Target, a TusA family sulfurtransferase from Burkholderiaceae: MEPNARFDAEWDAGDLGCGELLLKLRVKLRAMPGRIIRLIARDRGAIEDIPSYCRITGHRLLMADPEQGIFFIQARD

Starting binder, a nanobody (VHH): QVQLVESGGGLVQAGGSLRLSCAASGFTSSIDFTAWYRQAPGKEREWVAAIFSRDGSTKYADSVKGRFTISRDNAKNTVYLQMNSLKPEDTAVYYCYVNAEDDYWGQGTQVTVSA

Modelled complex:
Amino acid sequence: MEPNARFDAEWDAGDLGCGELLLKLRVKLRAMPGRIIRLIARDRGAIEDIPSYCRITGHRLLMADPEQGIFFIQARD
Amino acid sequence: QVQLVESGGGLVQAGGSLRLSCAASGFTSSIDFTAWYRQAPGKEREWVAAIFSRDGSTKYADSVKGRFTISRDNAKNTVYLQMNSLKPEDTAVYYCYVNAEDDYWGQGTQVTVSA
Repeated sequence: MEPNARFDAEWDAGDLGCGELLLKLRVKLRAMPGRIIRLIARDRGAIEDIPSYCRITGHRLLMADPEQGIFFIQARD
Repeated sequence: QVQLVESGGGLVQAGGSLRLSCAASGFTSSIDFTAWYRQAPGKEREWVAAIFSRDGSTKYADSVKGRFTISRDNAKNTVYLQMNSLKPEDTAVYYCYVNAEDDYWGQGTQVTVSA
């Protein structure tokens, strides 16, 4: 978790549950191929689902801090 | 009230050009990026192009690279999509999408490219 980690977009998803968070995340990532989003999530279910979502969709999970709810995701091409 | 208003759509012959505009108003948070999506009848909405606020960089879907250019006029809070060398397969409703504190979508503008 680098203080100077690169990202192109940042999204604080707040308390959004996993279903709604992932639907909105899908729209964002589709528009930013190769780019990195810094995602902040607070819902425990959503936090648990983000790594599986990246694996299934082919997006690259560059960094995950589940305790802080912070994720860096590089959108696939 | 956040509003996105697309304009510039219309009917054009193949090989022609159109310029779409997306005028944004009412945003209180910074915008991360603006994108264009399009949806042809019976198809899923597909991403077309994006412009990022932090560095002004642009990205394009492979199907439009070299033909479409996305640009931004910060003074007018407006993003443009210049569409050149249009093909019938570009026919769709074009939607402006803004990524900020939330998802924002325009109502769409129809582009029809005739053979």

The site combines a target helix, carrying Lys24, Val27, Lys28, Arg30 and Ala31, with neighboring strands and loops that include Phe7 to Ala9, Met32, Pro33 and Arg35. The starting nanobody meets it with all three CDR loops and the framework aromatics Tyr37, Trp47 and Trp105. Numbering is sequential along each chain and follows no antibody scheme. All structures and effects on binding here are computed, not measured.

## Round 1: F33W/R54V/D102T

The binder's Phe33 rests against target Ala9, Ala31 and Met32, its Arg54 contacts target Phe7 and hydrogen-bonds to that residue's backbone, and its Asp102 grazes target Lys28. With F33W/R54V/D102T, predicted affinity falls sharply, and the starting design remains the incumbent, the best so far. The variant cannot be placed reliably on the target, and no single mutation can be blamed.

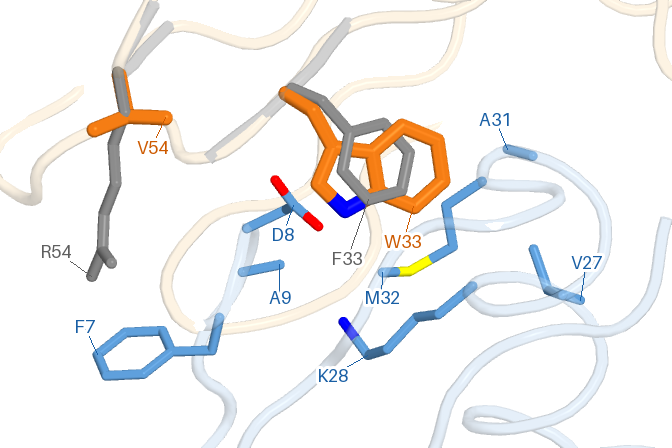
F33W/R54V laid onto the earlier pose near target Phe7, Ala9, Ala31 and Met32, with old side chains gray, new ones orange and target residues blue. Here and below, any dashes link polar atoms that lie close in one sampled model; a bond that most other predictions lack is treated as absent in the text.

## Round 2: A100T

A100T changes a CDR3 alanine that has no steady contact with the target. The variant ranks higher and becomes the incumbent. The backbone of Thr100 hydrogen-bonds to target Lys28, and that of binder Glu101 to target Trp11. Both gains involve the binder's main chain, so the β-branched threonine may act by shaping the loop.

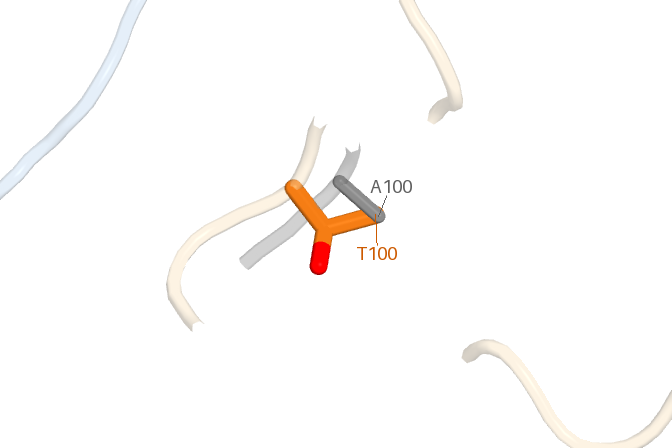
A100T, with no target residue close enough to be drawn.

## Round 3: D32Q/N99H/E101D

In CDR1, Asp32 touches target Ala9 and hydrogen-bonds to the backbone of target Glu10. In CDR3, Asn99 bonds to target Lys28, and the Glu101 backbone to target Trp11. Computed binding goes up with D32Q/N99H/E101D, and all three mutations are carried forward.

Gln32 keeps the Glu10 bond. His99 keeps the Lys28 bond, adds one to the Glu10 backbone and lies against Trp11 and Lys28. Asp101 only skims target Trp11 and Asp12, and binder Thr100 loses its bond. The extra surface covered by the histidine ring may outweigh these losses, though its share is not isolated.

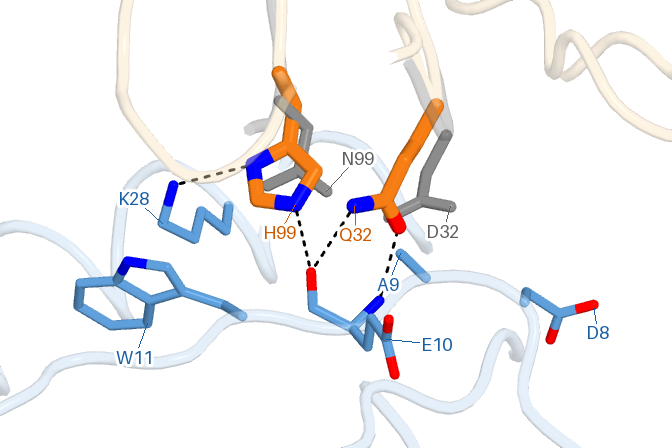
D32Q/N99H beside target Ala9, Glu10, Trp11 and Lys28.

## Round 4: F52W

F52W enlarges a CDR2 ring that lies against target Met32 and Arg35. The variant ranks lower, so Phe52 stays. Trp52 touches the same residues, which suggests that its extra bulk finds nothing new to bury and may fit less comfortably.

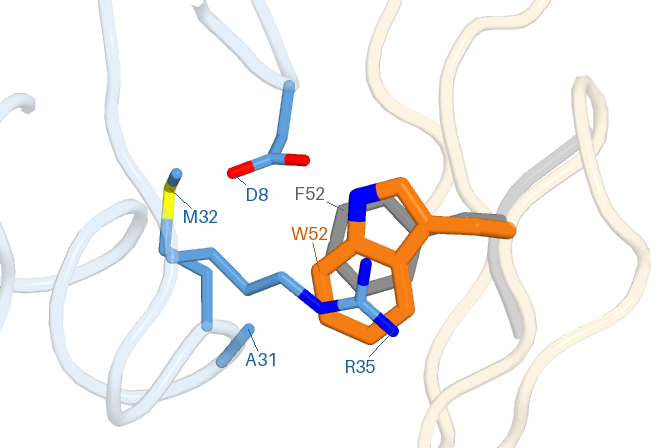
F52W among target Asp8, Ala31, Met32 and Arg35.

## Round 5: D103E

Asp103 in CDR3 forms salt bridges with target Lys24 and Lys28, and D103E lengthens it by one methylene. Predicted affinity is essentially unchanged, and the incumbent stands. Glu103 keeps both bridges and leans on Lys24, while a bridge from binder Glu44 to target Arg26 disappears. The flexible lysines seem able to reach either acid.

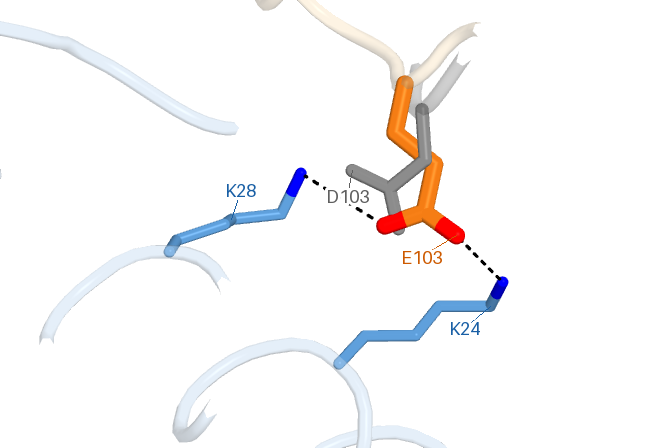
D103E with target Lys24 and Lys28.

## Round 6: F52E

F52E puts an acid in place of the binder ring that contacts target Met32 and Arg35. Computed binding goes down steeply, and the mutation is dropped. No dependable binding geometry emerges. Glutamate could in principle pair with Arg35, but the position probably needs a nonpolar face against the methionine and the arginine's aliphatic stem.

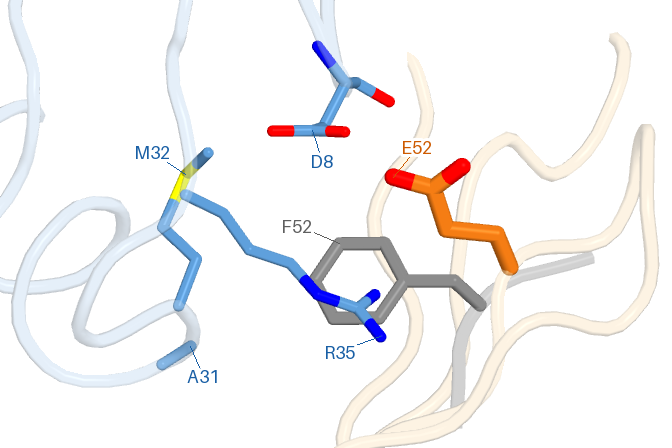
F52E with target Asp8, Ala31, Met32 and Arg35.

## Round 7: Y97M

Tyr97 in CDR3 sits against target Val27 and hydrogen-bonds to target Lys28. Y97M is expected to reduce affinity and is not kept. Met97 loses the bond and only brushes Val27. A flexible chain may be a poor substitute for a rigid ring with a polar group.

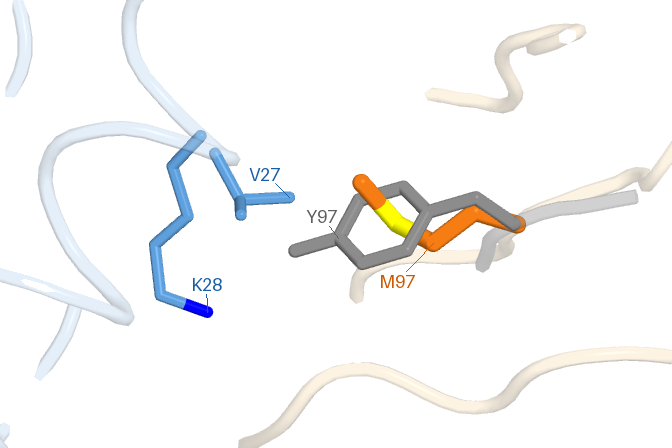
Y97M next to target Val27 and Lys28.

## Round 8: F33M/H99N

F33M/H99N replaces the CDR1 ring covering target Ala9, Ala31 and Met32, and reverts the histidine that engages target Glu10, Trp11 and Lys28. The pair ranks far lower and is discarded. The modelled complex is too uncertain to show new contacts. Removing both rings plausibly strips packing from the interface, but their effects cannot be separated.

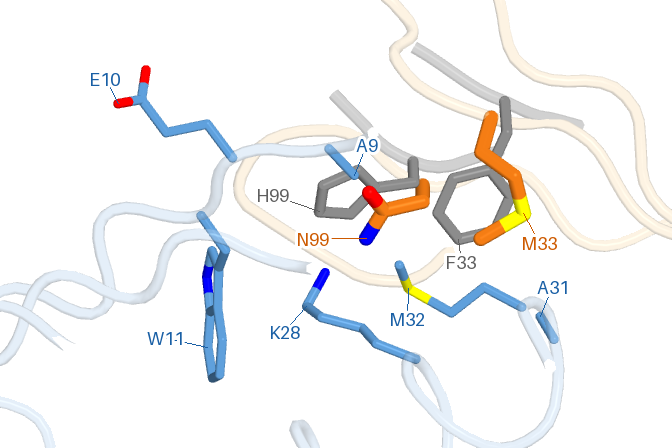
F33M/H99N with target Ala9, Glu10, Trp11, Lys28, Ala31 and Met32.

## Round 9: F33Y/F52Y

F33Y/F52Y adds a hydroxyl to binder Phe33, which contacts target Ala9, Ala31 and Met32, and to binder Phe52, which contacts target Met32 and Arg35. Predicted affinity falls, leaving the incumbent in place.

Both rings keep their neighbors and gain hydrogen bonds to the target backbone, Tyr33 at Lys28 and Tyr52 at Ala31, while binder Tyr97 loses its bond to Lys28. A buried hydroxyl must give up its bonds to water, and one or both may fail to repay that cost here.

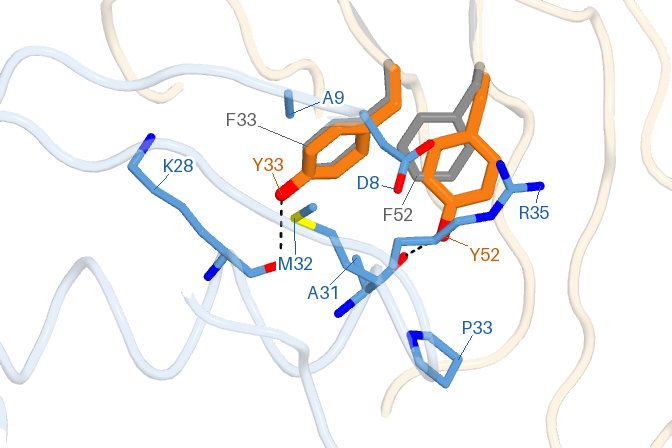
F33Y/F52Y near target Ala9, Lys28, Ala31, Met32 and Arg35.

## Round 10: D102E

D102E extends a CDR3 aspartate that makes only glancing contact with target Lys28. Computed binding goes down, and Asp102 is retained. Glu102 finds no lasting partner, and the salt bridge from binder Glu44 to target Arg26 is lost. That bridge also vanishes in round 5 without penalty, so the contacts do not explain this result well.

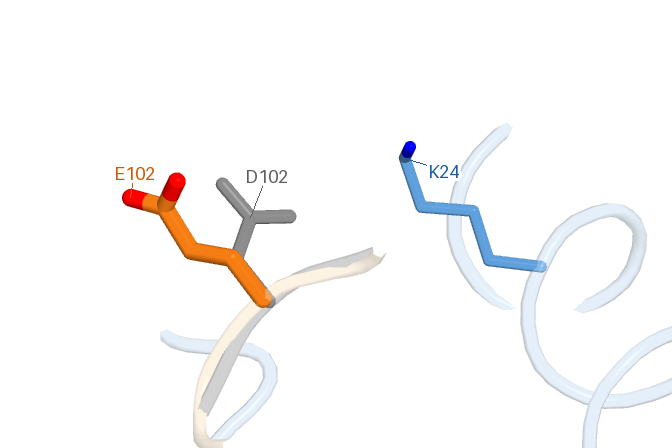
D102E with target Lys24.

## Round 11: Y97H

Y97H puts a smaller ring where binder Tyr97 meets target Val27 and hydrogen-bonds to target Lys28. Predicted affinity rises sharply, making this the new incumbent.

His97 itself has only slight contact with target Val27 and Ala31. Elsewhere, binder Trp47 gains a hydrogen bond to the Ala31 backbone, and binder Phe52 and Arg54 settle against target Asp8 and Phe7, respectively. The binder gives up the Tyr37 bond to the Val27 backbone, the Glu44 bridge to target Arg26 and the Trp47 contact with target Arg30. A compact ring may let the nanobody seat itself better. Methionine also loosens contact here yet ranks lower, so simply removing tyrosine is not enough.

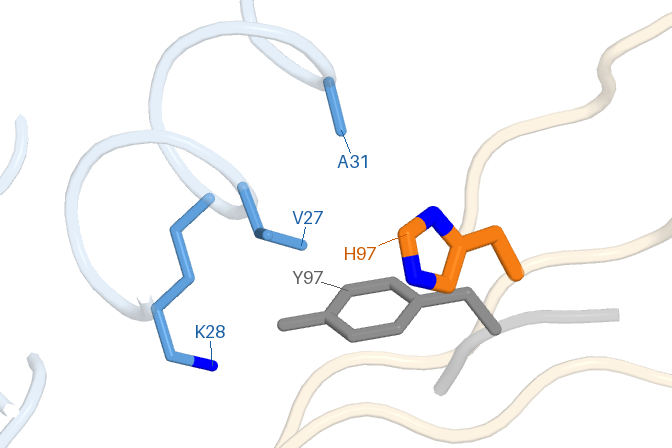
Y97H beside target Val27, Lys28 and Ala31.

## Round 12: H99D

Binder His99 now lies against target Val27, Lys28 and Ala31 and hydrogen-bonds to the lysine. H99D ranks about level with the incumbent and is not adopted. Asp99 contacts Lys28 and forms a salt bridge with it. However, binder Phe33 and Asp102 lose their links to that lysine, and binder Arg54 loses its bond to target Phe7. The charge pair may roughly offset these losses.

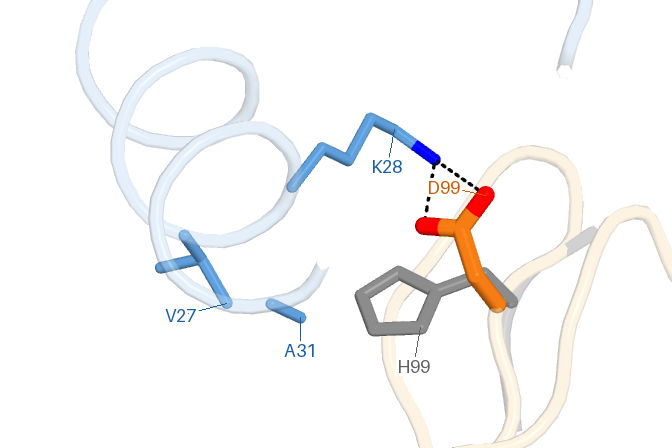
H99D with target Val27, Lys28 and Ala31.

## Round 13: D103M

In the current incumbent, binder Asp103 just grazes target Val27. D103M is expected to reduce affinity, so the aspartate stays. Met103 spreads over target Lys24, Val27 and Lys28, while binder Gln32 loses its packing against target Glu10. Since glutamate is tolerated in round 5, a negative charge near these lysines probably matters more than added nonpolar contact.

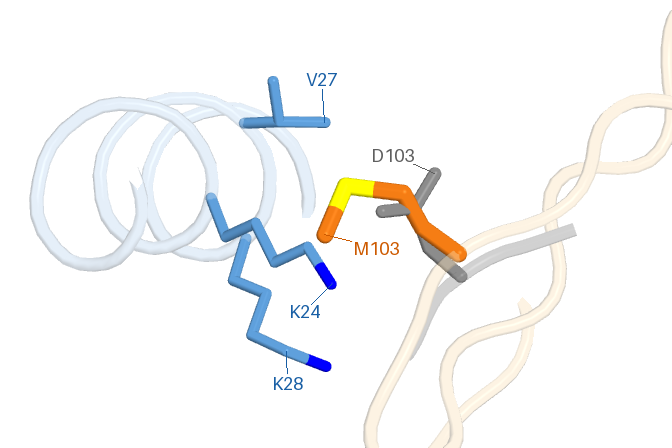
D103M alongside target Lys24, Val27 and Lys28.

## Round 14: T58L/K59R

In CDR2, the Thr58 backbone hydrogen-bonds to target Arg35. Its neighbor Lys59 rests on target Pro33, bonds to that backbone and forms a salt bridge with target Asp77. T58L/K59R ranks far lower and is set aside.

Leu58 has no stable contact, and Arg59 ends up against the like-charged Arg35. Binder Tyr37 and Asp103 gain polar contacts, while binder Gln32 and Asp102 each lose an interaction. Repulsion and the loss of the CDR2 bonds are likely causes, though neither mutation is tested alone.

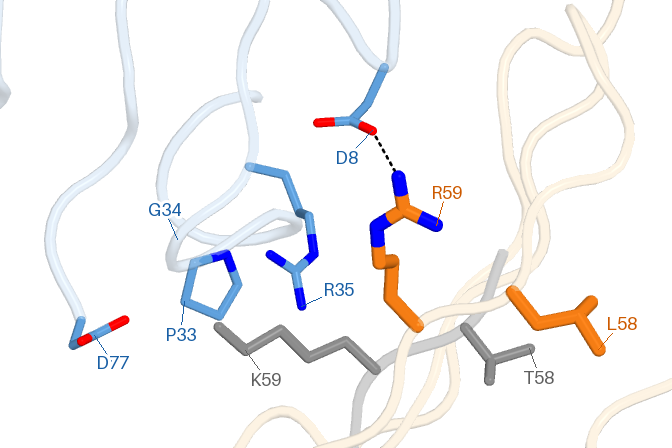
T58L/K59R near target Pro33, Arg35 and Asp77.

## Round 15: F33N

F33N puts a small amide where the binder's ring spans target Ala9, Lys28, Ala31 and Met32. Predicted affinity falls steeply, and the incumbent is unchanged. The variant has no trustworthy placement on the target. This lone mutation suggests that the largely nonpolar patch needs a sizeable hydrophobic cover.

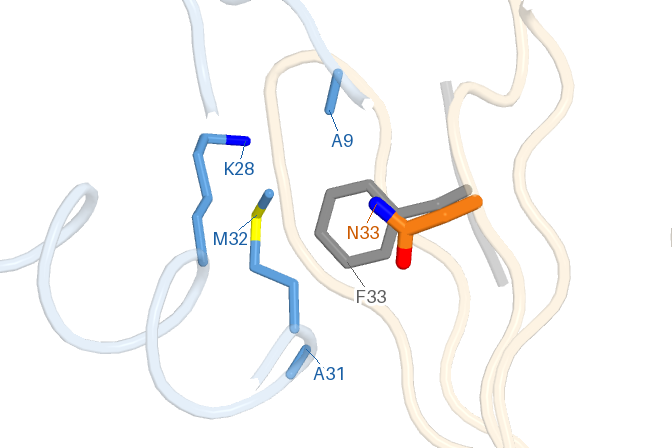
F33N among target Ala9, Lys28, Ala31 and Met32.

## Round 16: R54N/K59V

R54N/K59V removes two positive CDR2 side chains: Arg54, which holds target Phe7, and Lys59, which reaches target Pro33 and Asp77. Computed binding goes down by a wide margin, and neither mutation is kept. The nanobody docks differently, with Asn54 faintly touching target Arg30 and Val59 skimming target Leu23 and Arg26. One or both long side chains probably help fix its orientation.

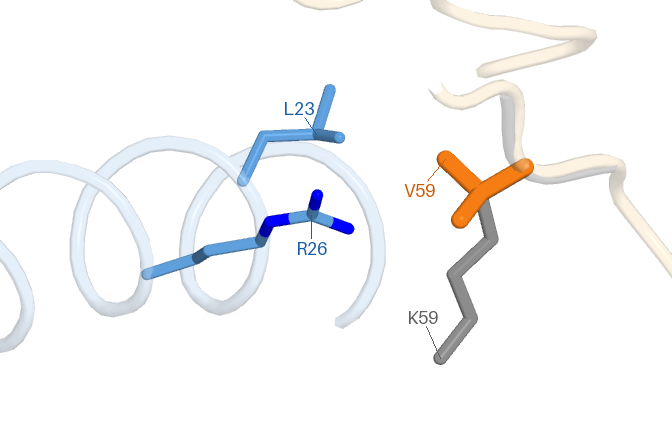
K59V near target Leu23 and Arg26, with the old binder laid onto the new pose.

## Round 17: F52R

Binder Phe52 is nestled against target Asp8, Met32 and Arg35, and F52R makes it positively charged. The variant ranks far below the incumbent, which stays. In an altered pose, Arg52 forms a salt bridge with target Asp49, outside the original site. Together with F52E, this suggests that the patch around Met32 accepts neither charge.

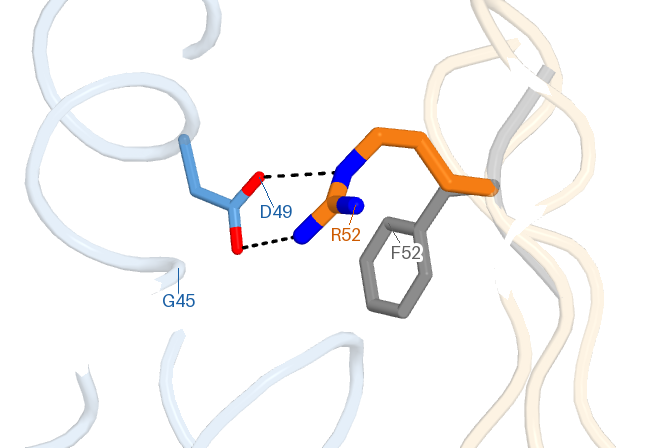
F52R near target Gly45 and Asp49, with the old binder laid onto the new pose.

## Round 18: R54F

R54F replaces the binder arginine that lies along target Phe7 and hydrogen-bonds to its backbone. The mutation is expected to reduce affinity greatly and is dropped. The binding mode shifts, bringing Phe54 against target Arg26 and Arg30. A phenyl ring cannot donate the arginine's hydrogen bond, which may leave this edge of the interface unanchored.

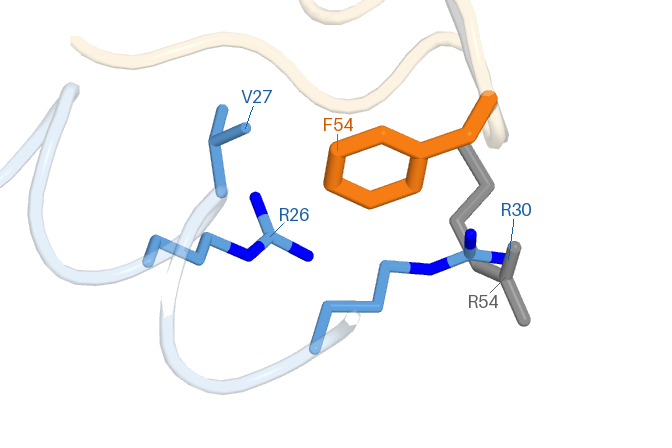
R54F near target Arg26, Val27 and Arg30, with the old binder laid onto the new pose.

## Round 19: F33Y/H99M

Binder Phe33 covers target Ala9, Lys28, Ala31 and Met32, while binder His99 contacts target Val27, Lys28 and Ala31 and hydrogen-bonds to the lysine. F33Y/H99M is expected to enhance affinity, and both mutations are kept.

Tyr33 sits against Lys28 and Ala31 and bonds to the Lys28 backbone, and Met99 lies against target Trp11 and Lys28. Binder Gln32 and Tyr37 gain contact with target Ala9 and Arg30, respectively. A salt bridge forms from binder Asp55 to target Arg6, while the one from binder Lys59 to target Asp77 is lost. F33Y is also part of the lower-ranked pair in round 9, so its value may depend on its surroundings, or the gain may come from Met99.

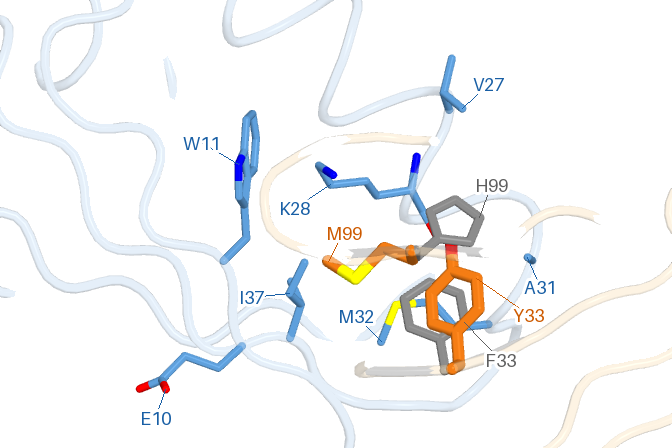
F33Y/H99M with target Trp11, Val27, Lys28, Ala31 and Met32.

## The resulting design

The best design overall carries D32Q/F33Y/Y97H/N99M/A100T/E101D, ranks far higher than the start and has a confidently predicted interface.

Its sequence: QVQLVESGGGLVQAGGSLRLSCAASGFTSSIQYTAWYRQAPGKEREWVAAIFSRDGSTKYADSVKGRFTISRDNAKNTVYLQMNSLKPEDTAVYYCHVMTDDDYWGQGTQVTVSA

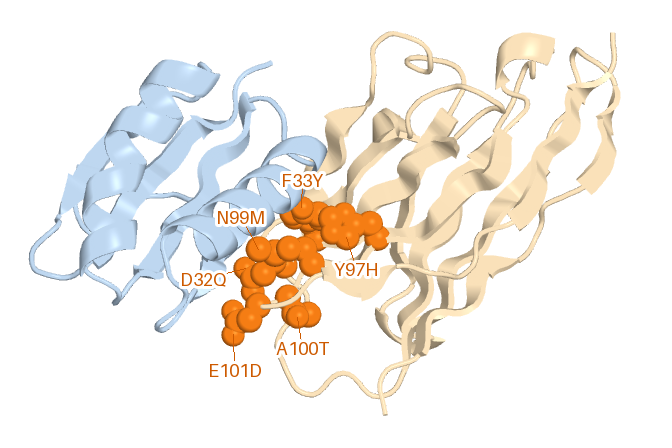
The whole final complex, with the target pale blue, the binder pale orange and side chains that differ from the start as orange spheres.

## What this target wants

The predictions favor aromatic cover for the nonpolar patch around target Ala31 and Met32: phenylalanine at binder position 52, and phenylalanine or, alongside Met99, tyrosine at 33. Framework Tyr37 and Trp47 extend that cover. Around it, they favor keeping the polar CDR2 residues, with Arg54 bonding to the backbone of target Phe7, Asp55 pairing with target Arg6, and Ser57, Thr58 and Lys59 meeting target Arg35. In CDR1, Gln32 holds the backbone of target Glu10.

CDR3 centers on target Lys28 and Trp11. The favored binder has histidine at 97, a side chain at 99 that can lie against the lysine, threonine at 100, backbone hydrogen bonds from 100 and 101, aspartate at 102 and an acid at 103.

The predictions disfavor charge or extra bulk at binder position 52, a small polar residue at 33, phenylalanine at 54, methionine at 97 or 103, and the paired changes tried at Lys59. A new contact alone is a poor guide to predicted affinity, so each mutation is best judged by how the whole nanobody sits afterward.